# A nanobody on a Nocardia IPT/TIG domain, substitution by substitution

Let's begin with the surface the binder covers. It is a patch of short strands and loops, rich in threonine, glycine and proline, on an IPT/TIG domain-containing protein from Nocardia. It offers little charge, so a binder has mostly small side chains and backbone to work with. Our binder is a nanobody of 117 residues.

Here is the target, possibly one domain of the full protein: MESAGPQSESGHLPVQRKNLHRTRRHRPTITSISPTSGPTTGGNSVTISGAGFTGPLTVRFGSTATTFTIDSATQITAVAPGGSGAMQVTVTGSGGTSNGLTYTYV

And here is the starting nanobody: QVQLQESGGGLVQAGGSLRLSCAASGSGLNLDARGWYRQAPGKQRELVAVIFGKYIHYADSVKGRFTISRDNAKNTVYLQMDSLRPEDTAVYYCNAQDLARFAYPYWGQGTQVTVSS

In silico complex, binder last:
Amino acid sequence: MESAGPQSESGHLPVQRKNLHRTRRHRPTITSISPTSGPTTGGNSVTISGAGFTGPLTVRFGSTATTFTIDSATQITAVAPGGSGAMQVTVTGSGGTSNGLTYTYV
Amino acid sequence: QVQLQESGGGLVQAGGSLRLSCAASGSGLNLDARGWYRQAPGKQRELVAVIFGKYIHYADSVKGRFTISRDNAKNTVYLQMDSLRPEDTAVYYCNAQDLARFAYPYWGQGTQVTVSS
């Protein structure tokens, strides 16, 4: 597996990235998260399943970015941050932000 | 570019202690999240401990025995490992992540911890 590092060129994209808003890149999608709830203090692991988990990413619970590992193109393991209420979990890559799935703080 | 260097691994008797260090270097660093993972032969890499902001999490298998801490002035995180068991034998990797940016997590090259009975 192990492909070239992050500075691997995506430059076979012909033109400049201006493009970005009009150019269709593969945005990530999320199909499930487990667990779907956890303590308001956070710190627990949440497995995010989906597609398009390639390239540099961010993971957010609501507006709060958190730490994660990319397990594969279809799985991320994130650490839930502290929070309250119900928050949308999203993954953002160069192609945009995924759909959200609800994580409930209890 | 960020580089992480682990140190402090070695051979230790069961019941003993080790303290691992992970120093970060590079330019323009804003490493919000720091963690320790481990990989035993033939197994998948697993989370051991992570710290970001005020949040700390430990894997169930190490809770109560391991303590993660960090010294932001030295850009260094530590893993204090007490009451070590043979099943803690693994290569321990630190990682770091800039949560304000669109980035891959950075990884160190690993340090071996071997716990003998």

We number sequentially along each chain, without an antibody scheme. Every structure and outcome we discuss is a computational prediction about the interface, and none is measured.

At the outset, the binder's CDR2 loop lies over target Gly43, Thr66, Thr67 and Val79 to Gly82. Its CDR3 loop reaches from target Ala65 through Phe68 across to Pro56, Thr92 and Gly93, while framework residues Tyr37 and Trp107 rest on target Thr69. We compare each variant with the baseline, meaning the best design so far.

## Y104N

What Y104N does to predicted binding, relative to the baseline, is essentially nothing. Binder Tyr104, in CDR3, lies against target Gly55 and Pro56 and hydrogen-bonds to the Gly55 backbone. The smaller, polar asparagine only grazes that loop. So the tyrosine's contacts seem less valuable than they look. The baseline stays.

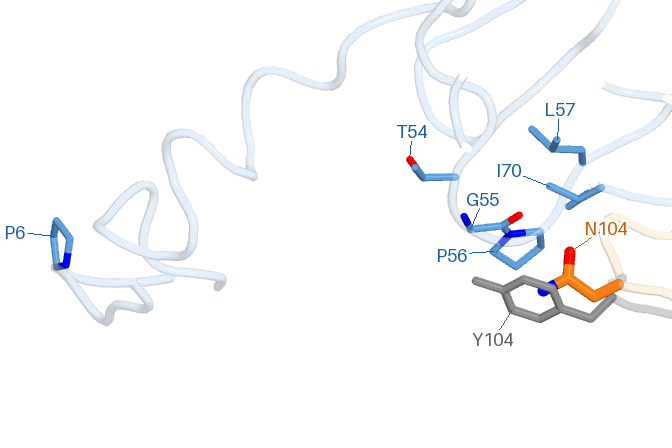
Y104N near target Gly55, Pro56, Leu57 and Ile70, with the old side chain gray, the new one orange and the target's residues blue. Throughout, dashed lines are the polar contacts of just the one model drawn; the text counts only contacts that most of the models share.

## H57S

Against the baseline, H57S is predicted to win on binding. In CDR2, binder His57 touches target Gly43 and hydrogen-bonds to its backbone, and serine does exactly the same. Perhaps a compact hydroxyl meets that backbone more comfortably than an imidazole ring, but the contacts themselves don't explain the gain. We carry Ser57 forward.

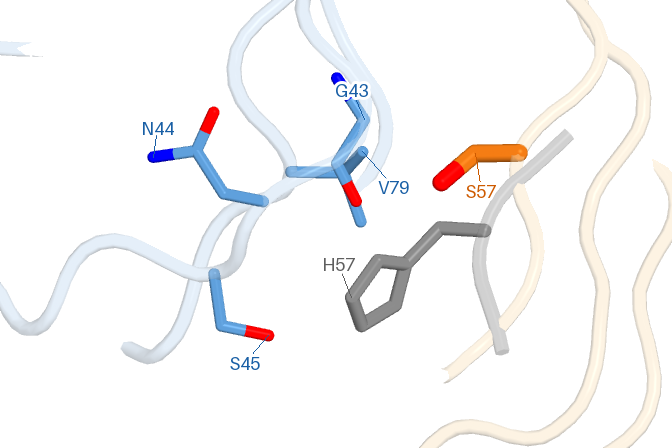
H57S beside target Gly43, Asn44, Ser45 and Val79.

## Y104A

Once Y104A is made, the binder is expected to grip the target more loosely than the baseline does. In this baseline, binder Tyr104 meets target Ile70 as well as Gly55 and Pro56. With alanine, no reliable bound structure emerges. Since asparagine was tolerated, we might infer that the position needs something more than a methyl group. We keep tyrosine.

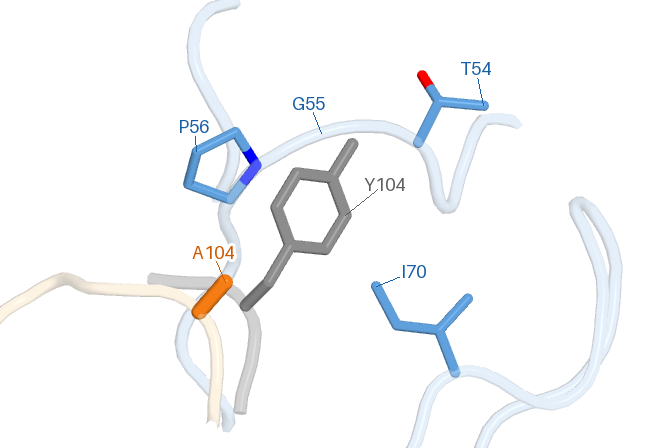
Y104A near target Thr54, Gly55, Pro56 and Ile70.

## Y104L

For Y104L and this target, the prediction is no real effect. Leucine at binder position 104 still leans on target Gly55 and Pro56, but gives up Ile70 and the hydrogen bond. A moderate amount of nonpolar surface apparently serves as well as the ring. The baseline is unchanged.

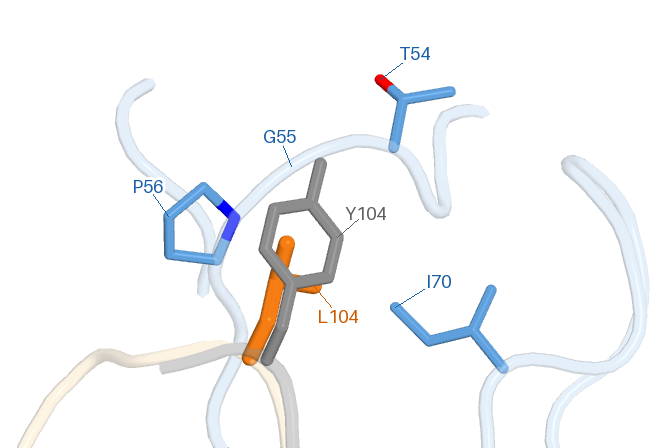
Y104L near target Thr54, Gly55, Pro56 and Ile70.

## P105R

The predicted effect of P105R is that binding gets weaker. Binder Pro105, in CDR3, only brushes target Phe68. Arginine reaches target Ile70, but the whole binder shifts: its Val50 leaves target Val79, and its Tyr104 loses both packing and hydrogen bonding with target Gly55. Proline restricts the backbone, so its job may be to hold the loop's shape. It stays.

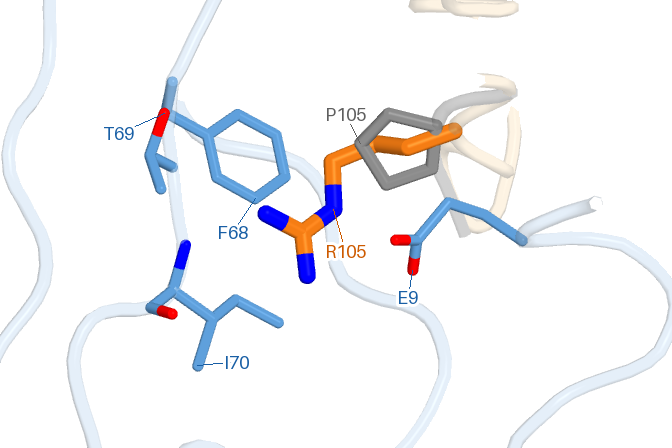
P105R near target Phe68, Thr69 and Ile70, with the old binder laid onto the new pose.

## L99M

Taken on its own, L99M appears in the model to disfavor binding. Binder Leu99, in CDR3, sits on target Ala65 and Thr66, and methionine does too. But the binder resettles, pulling its Phe52 off target Val79 and Pro81 and costing its Gln97 the packing against target Phe68. Leucine's particular shape may help seat the rest of the interface, and we retain it.

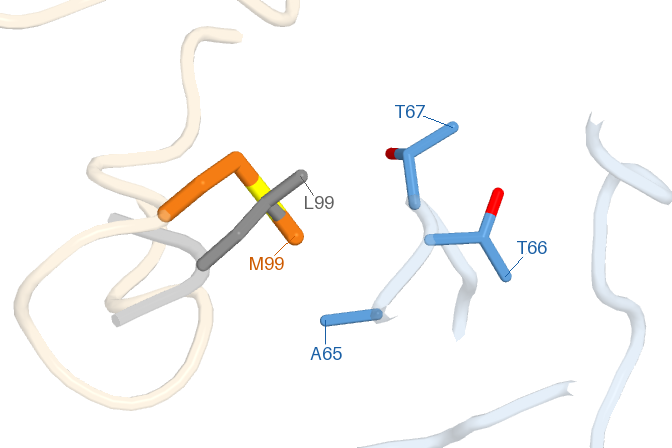
L99M against target Ala65, Thr66 and Thr67.

## Y104V

Y104V does next to nothing to predicted binding. Of the target residues that binder Tyr104 touches, valine keeps only Pro56, and it cannot make the side-chain hydrogen bond. Again, a modest side chain seems sufficient here, although it brings no advantage. Tyrosine remains.

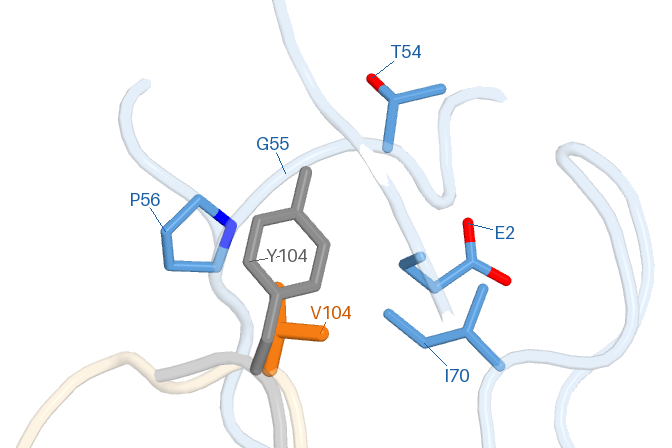
Y104V near target Gly55, Pro56 and Ile70.

## A33R

Against the baseline, A33R is predicted to lose on binding, and by a wide margin. Binder Ala33, in CDR1, makes only glancing contact with target Thr67. With arginine, the model finds no convincing way to dock the binder. A long, charged side chain probably has no room here, and this uncharged patch offers it no partner. We keep alanine.

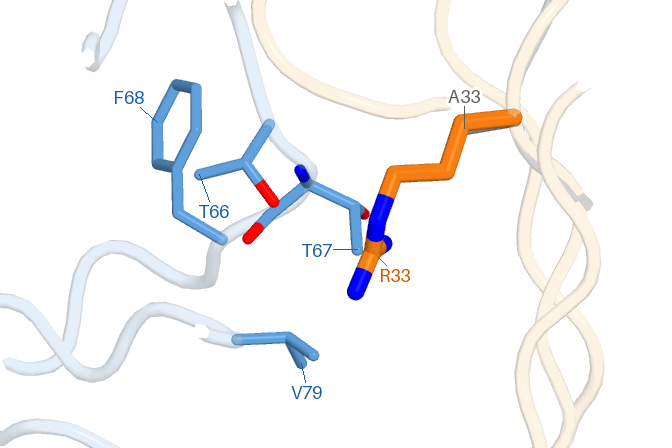
A33R near target Thr66, Thr67, Phe68 and Val79, with the variant laid onto the earlier design's pose.

## S57Y

With S57Y, the binder is expected to hold the target more tightly than the baseline does. Binder Ser57 engages only target Gly43. Tyrosine trades that hydrogen bond for bonds to the backbones of target Thr41 and Gly82, and spreads its ring over Gly42, Gly43, Val79 and Pro81.

Why might that suit this spot? Glycines leave backbone exposed, where a flat ring can lie close and a hydroxyl can find partners. So the earlier gain from serine was probably not a simple preference for small residues. Tyr57 joins the baseline.

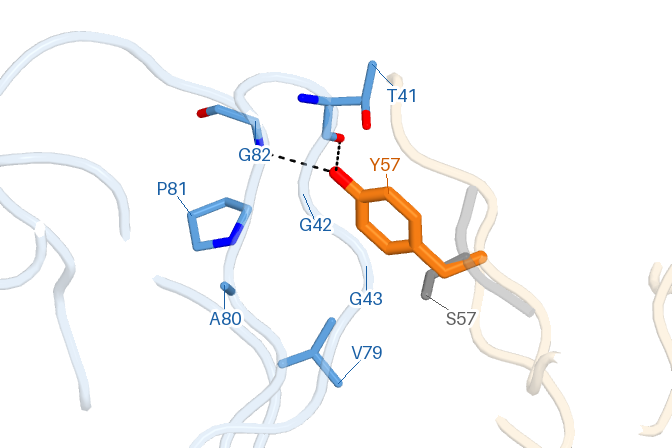
S57Y among target Thr41, Gly42, Gly43, Val79, Pro81 and Gly82.

## Y104F

Y104F comes out neutral in the predictions. Phenylalanine at binder position 104 preserves the packing on target Gly55, Pro56 and Ile70 and lacks only the hydroxyl and its hydrogen bond. This is our cleanest evidence that the bond to Gly55 contributes little. The baseline keeps Tyr104.

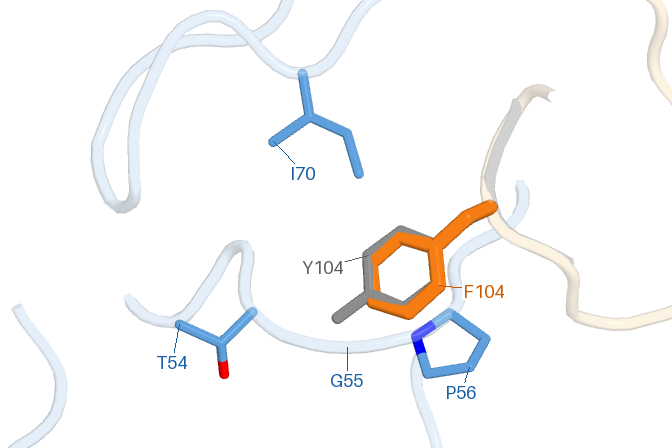
Y104F near target Thr54, Gly55, Pro56 and Ile70.

## Y55F

The expected effect of Y55F is that binding gets much weaker. Binder Tyr55, in CDR2, rests on target Pro81 and Gly82, whereas phenylalanine keeps no consistent contact with the target. Notice that this is the same chemical change we just made at position 104. Here the hydroxyl may help position the ring, though it shows no hydrogen bond to the target in this baseline, so the reason is uncertain. Tyr55 stays.

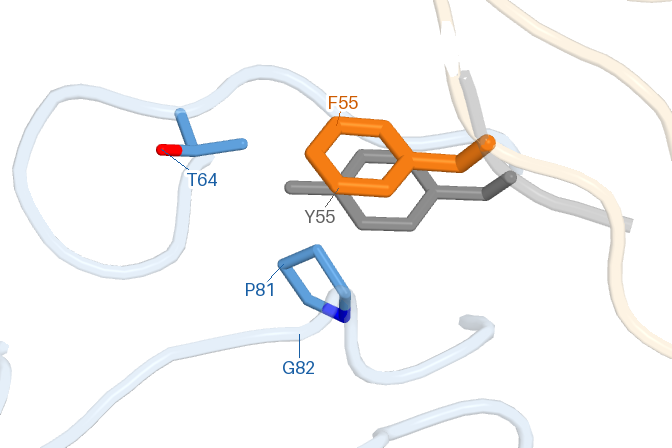
Y55F near target Thr64, Pro81 and Gly82.

## F52Y

On its own, F52Y is computed to disfavor binding strongly. Binder Phe52, in CDR2, covers target Thr66, Thr67 and Val79. Tyrosine gains a hydrogen bond to Thr66 but loses that packing, and binder Tyr57 loses its bond to the target Thr41 backbone. The added hydroxyl seems to pull the ring from its nonpolar seat, a poor exchange. We keep phenylalanine.

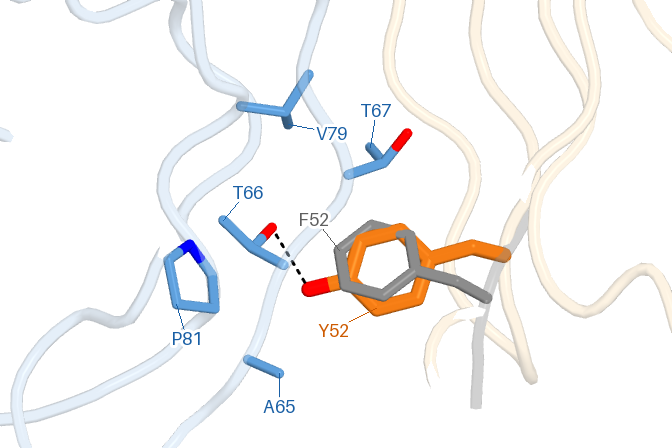
F52Y near target Ala65, Thr66, Thr67, Val79 and Pro81.

## F52S

What F52S does to predicted binding is reduce it sharply. Serine removes the ring that binder Phe52 lays over target Thr66, Thr67 and Val79, and no trustworthy complex is found. Threonines carry methyl groups as well as hydroxyls, and it may be that nonpolar side of them that this position needs to cover. The baseline stands.

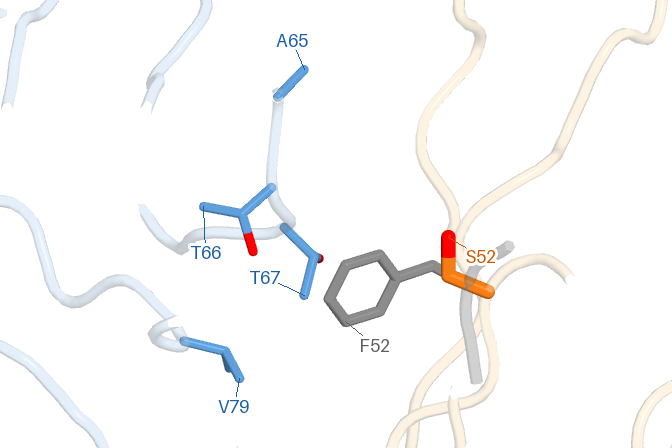
F52S near target Ala65, Thr66, Thr67 and Val79, with the variant laid onto the earlier design's pose.

## A33T

A33T is predicted to lose heavily to the baseline. Threonine is only a little larger than binder Ala33, which just grazes target Thr67, yet the binder again has no dependable placement. Charge therefore can't be the whole story at position 33. Tight space, at the interface or among the binder's own loops, would fit both results. Alanine remains.

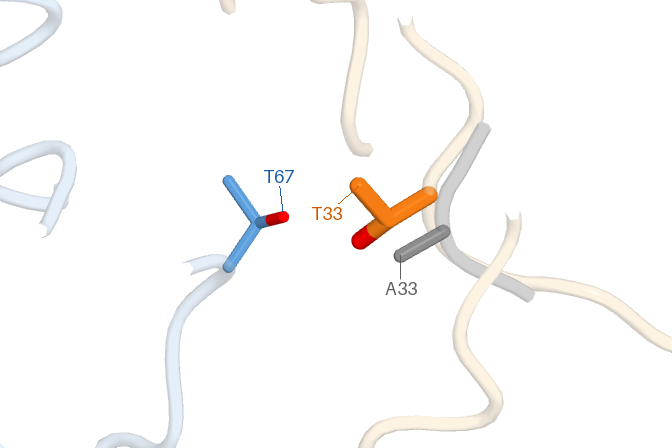
A33T beside target Thr67.

## R101F

Once R101F is made, the modelled grip is about as tight as the baseline's. Binder Arg101, in CDR3, hardly meets target Thr58, and phenylalanine merely skims Leu57 and Thr58. The neighboring binder Phe102 picks up target Leu57, with no net benefit. Side chain 101 seems largely to stay out of the interface, and we leave it as arginine.

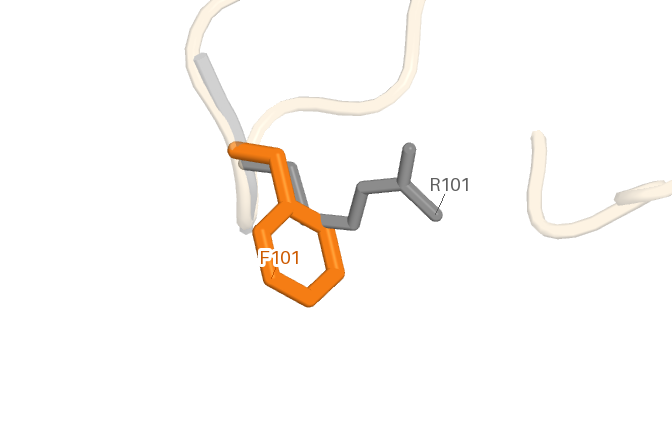
R101F, with no target residue close enough to be drawn.

## F52A

For F52A, the prediction is strongly unfavorable. Alanine at binder position 52 has no lasting contact in place of the ring's hold on target Thr66, Thr67 and Val79. Elsewhere, binder Leu99 slides from target Ala65 toward Thr67, and binder Phe102 gains target Leu57. Binder Tyr57 loses its bond to target Thr41, and Tyr104 leaves target Ile70. Being nonpolar is apparently not enough without the ring's size. Phe52 stays.

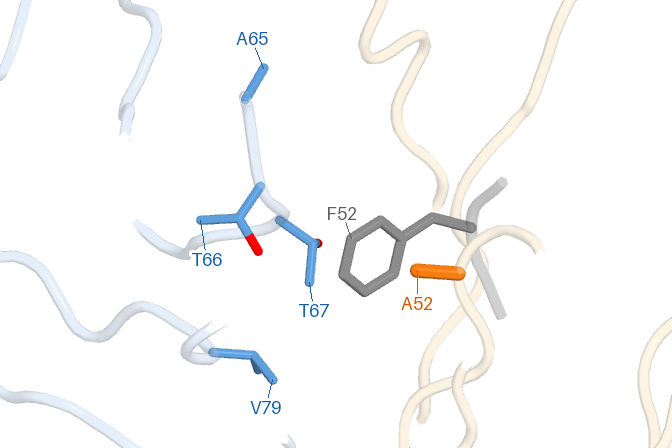
F52A near target Ala65, Thr66, Thr67 and Val79.

## A103E

The computed effect of A103E is weaker binding. Binder Ala103, in CDR3, lightly touches target Pro56, Leu57 and Phe68. Glutamate still grazes Pro56 and Leu57 but not Phe68, and binder Pro105 loses its contact with target Phe68 too. A carboxylate near these nonpolar residues probably gives up water without finding a partner. We keep alanine.

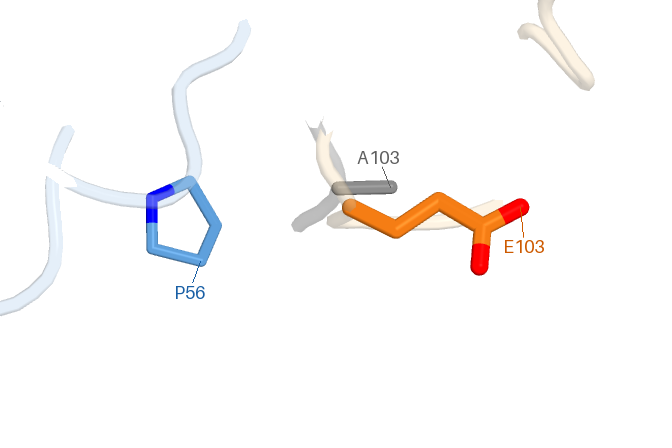
A103E beside target Pro56.

## F102I

Taken alone, F102I is predicted to favor binding. Binder Phe102, in CDR3, lies against target Pro56, Thr92, Gly93 and Ser94. Isoleucine keeps all of those, adds Leu57, and hydrogen-bonds through its own backbone to Thr58.

Now look at its neighbors. The backbone of binder Arg101 also bonds to target Thr58, and binder Ala103 pairs backbone to backbone with target Leu57. Farther off, binder Tyr55 gains a bond to the target Gly82 backbone, while binder Val50 loses target Val79. The smaller, beta-branched side chain plausibly lets CDR3 settle close enough for its main chain to take part. We carry Ile102 forward.

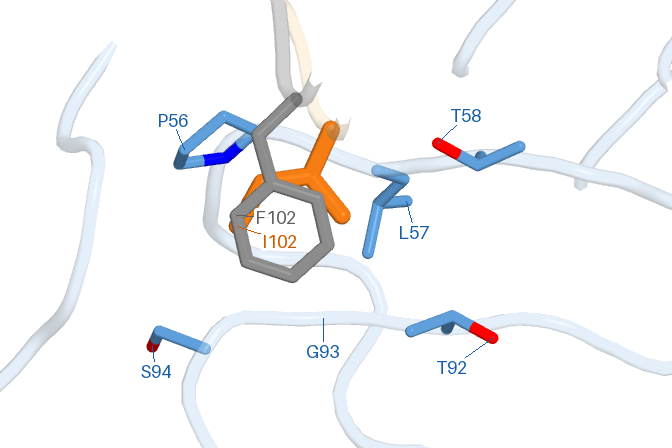
F102I among target Pro56, Leu57, Thr58, Thr92, Gly93 and Ser94.

## L99T

What L99T does to predicted binding is reduce it greatly. Threonine keeps binder Leu99's contacts with target Ala65 and Thr66 and even adds Thr67. But binder Phe52 moves toward target Ala65 and off Thr67 and Pro81, and binder Tyr55 also loses Pro81. As with methionine, the local contacts survive while Phe52 is disturbed, which suggests that leucine helps support that ring. Leu99 stays.

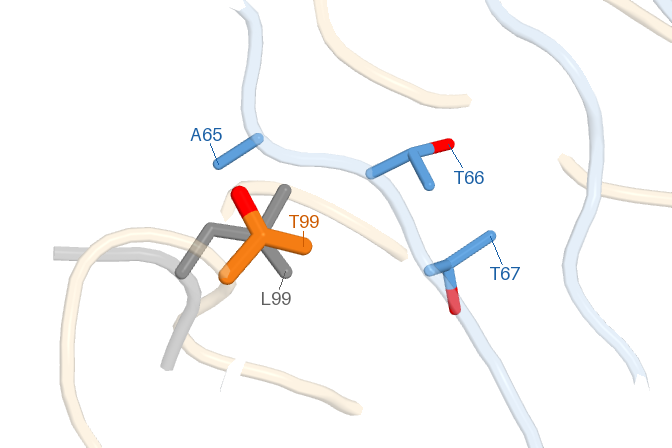
L99T against target Ala65, Thr66 and Thr67.

## The final design

The best design overall is the F102I variant, which differs from the start by H57Y, reached through serine, and F102I. It is predicted to bind far better than the starting nanobody, and its interface is modelled with confidence.

Here is its sequence: QVQLQESGGGLVQAGGSLRLSCAASGSGLNLDARGWYRQAPGKQRELVAVIFGKYIYYADSVKGRFTISRDNAKNTVYLQMDSLRPEDTAVYYCNAQDLARIAYPYWGQGTQVTVSS

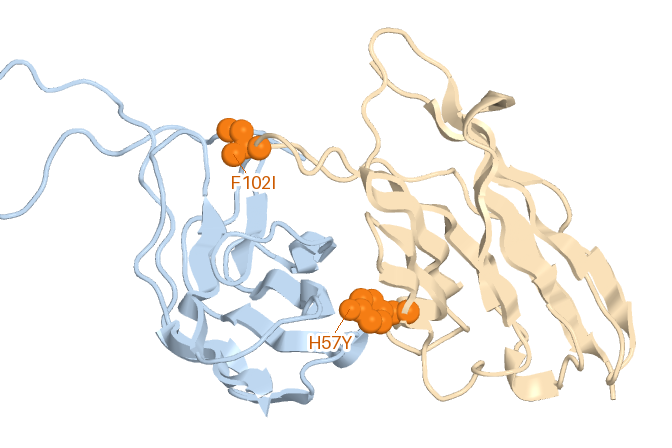
The whole final complex, with the target pale blue, the binder pale orange and the side chains that differ from the start as orange spheres.

## What this target wants from a binder

The predictions favor close, uncharged packing combined with hydrogen bonds to the target's exposed backbone. In CDR2, that means a plain phenyl ring at binder position 52, over target Thr66 and Thr67. It also means tyrosine at 55, on target Pro81 and Gly82, and tyrosine at 57, bridging the backbones of target Thr41 and Gly82.

In CDR3, they favor leucine at 99, on target Ala65 and Thr66, and isoleucine at 102, between target Pro56 and Thr92 to Ser94, with the loop's backbone bonded to target Leu57 and Thr58. Binder Gln97 hydrogen-bonds to target Thr67 and Phe68, and binder Tyr37, Val50 and Trp107 pack on target Thr67 or Thr69, but these positions are untested.

There is some freedom. Binder position 104 accepts asparagine, valine, leucine or phenylalanine, though not alanine, and position 101 accepts phenylalanine in place of arginine.

Finally, the predictions argue against enlarging binder Ala33, putting glutamate at 103 or arginine at 105, and swapping Leu99 for methionine or threonine. They argue strongly against shrinking Phe52, adding a hydroxyl to it, or taking the hydroxyl from Tyr55. On this surface, a new contact seems worth having only when the rest of the binder stays well seated.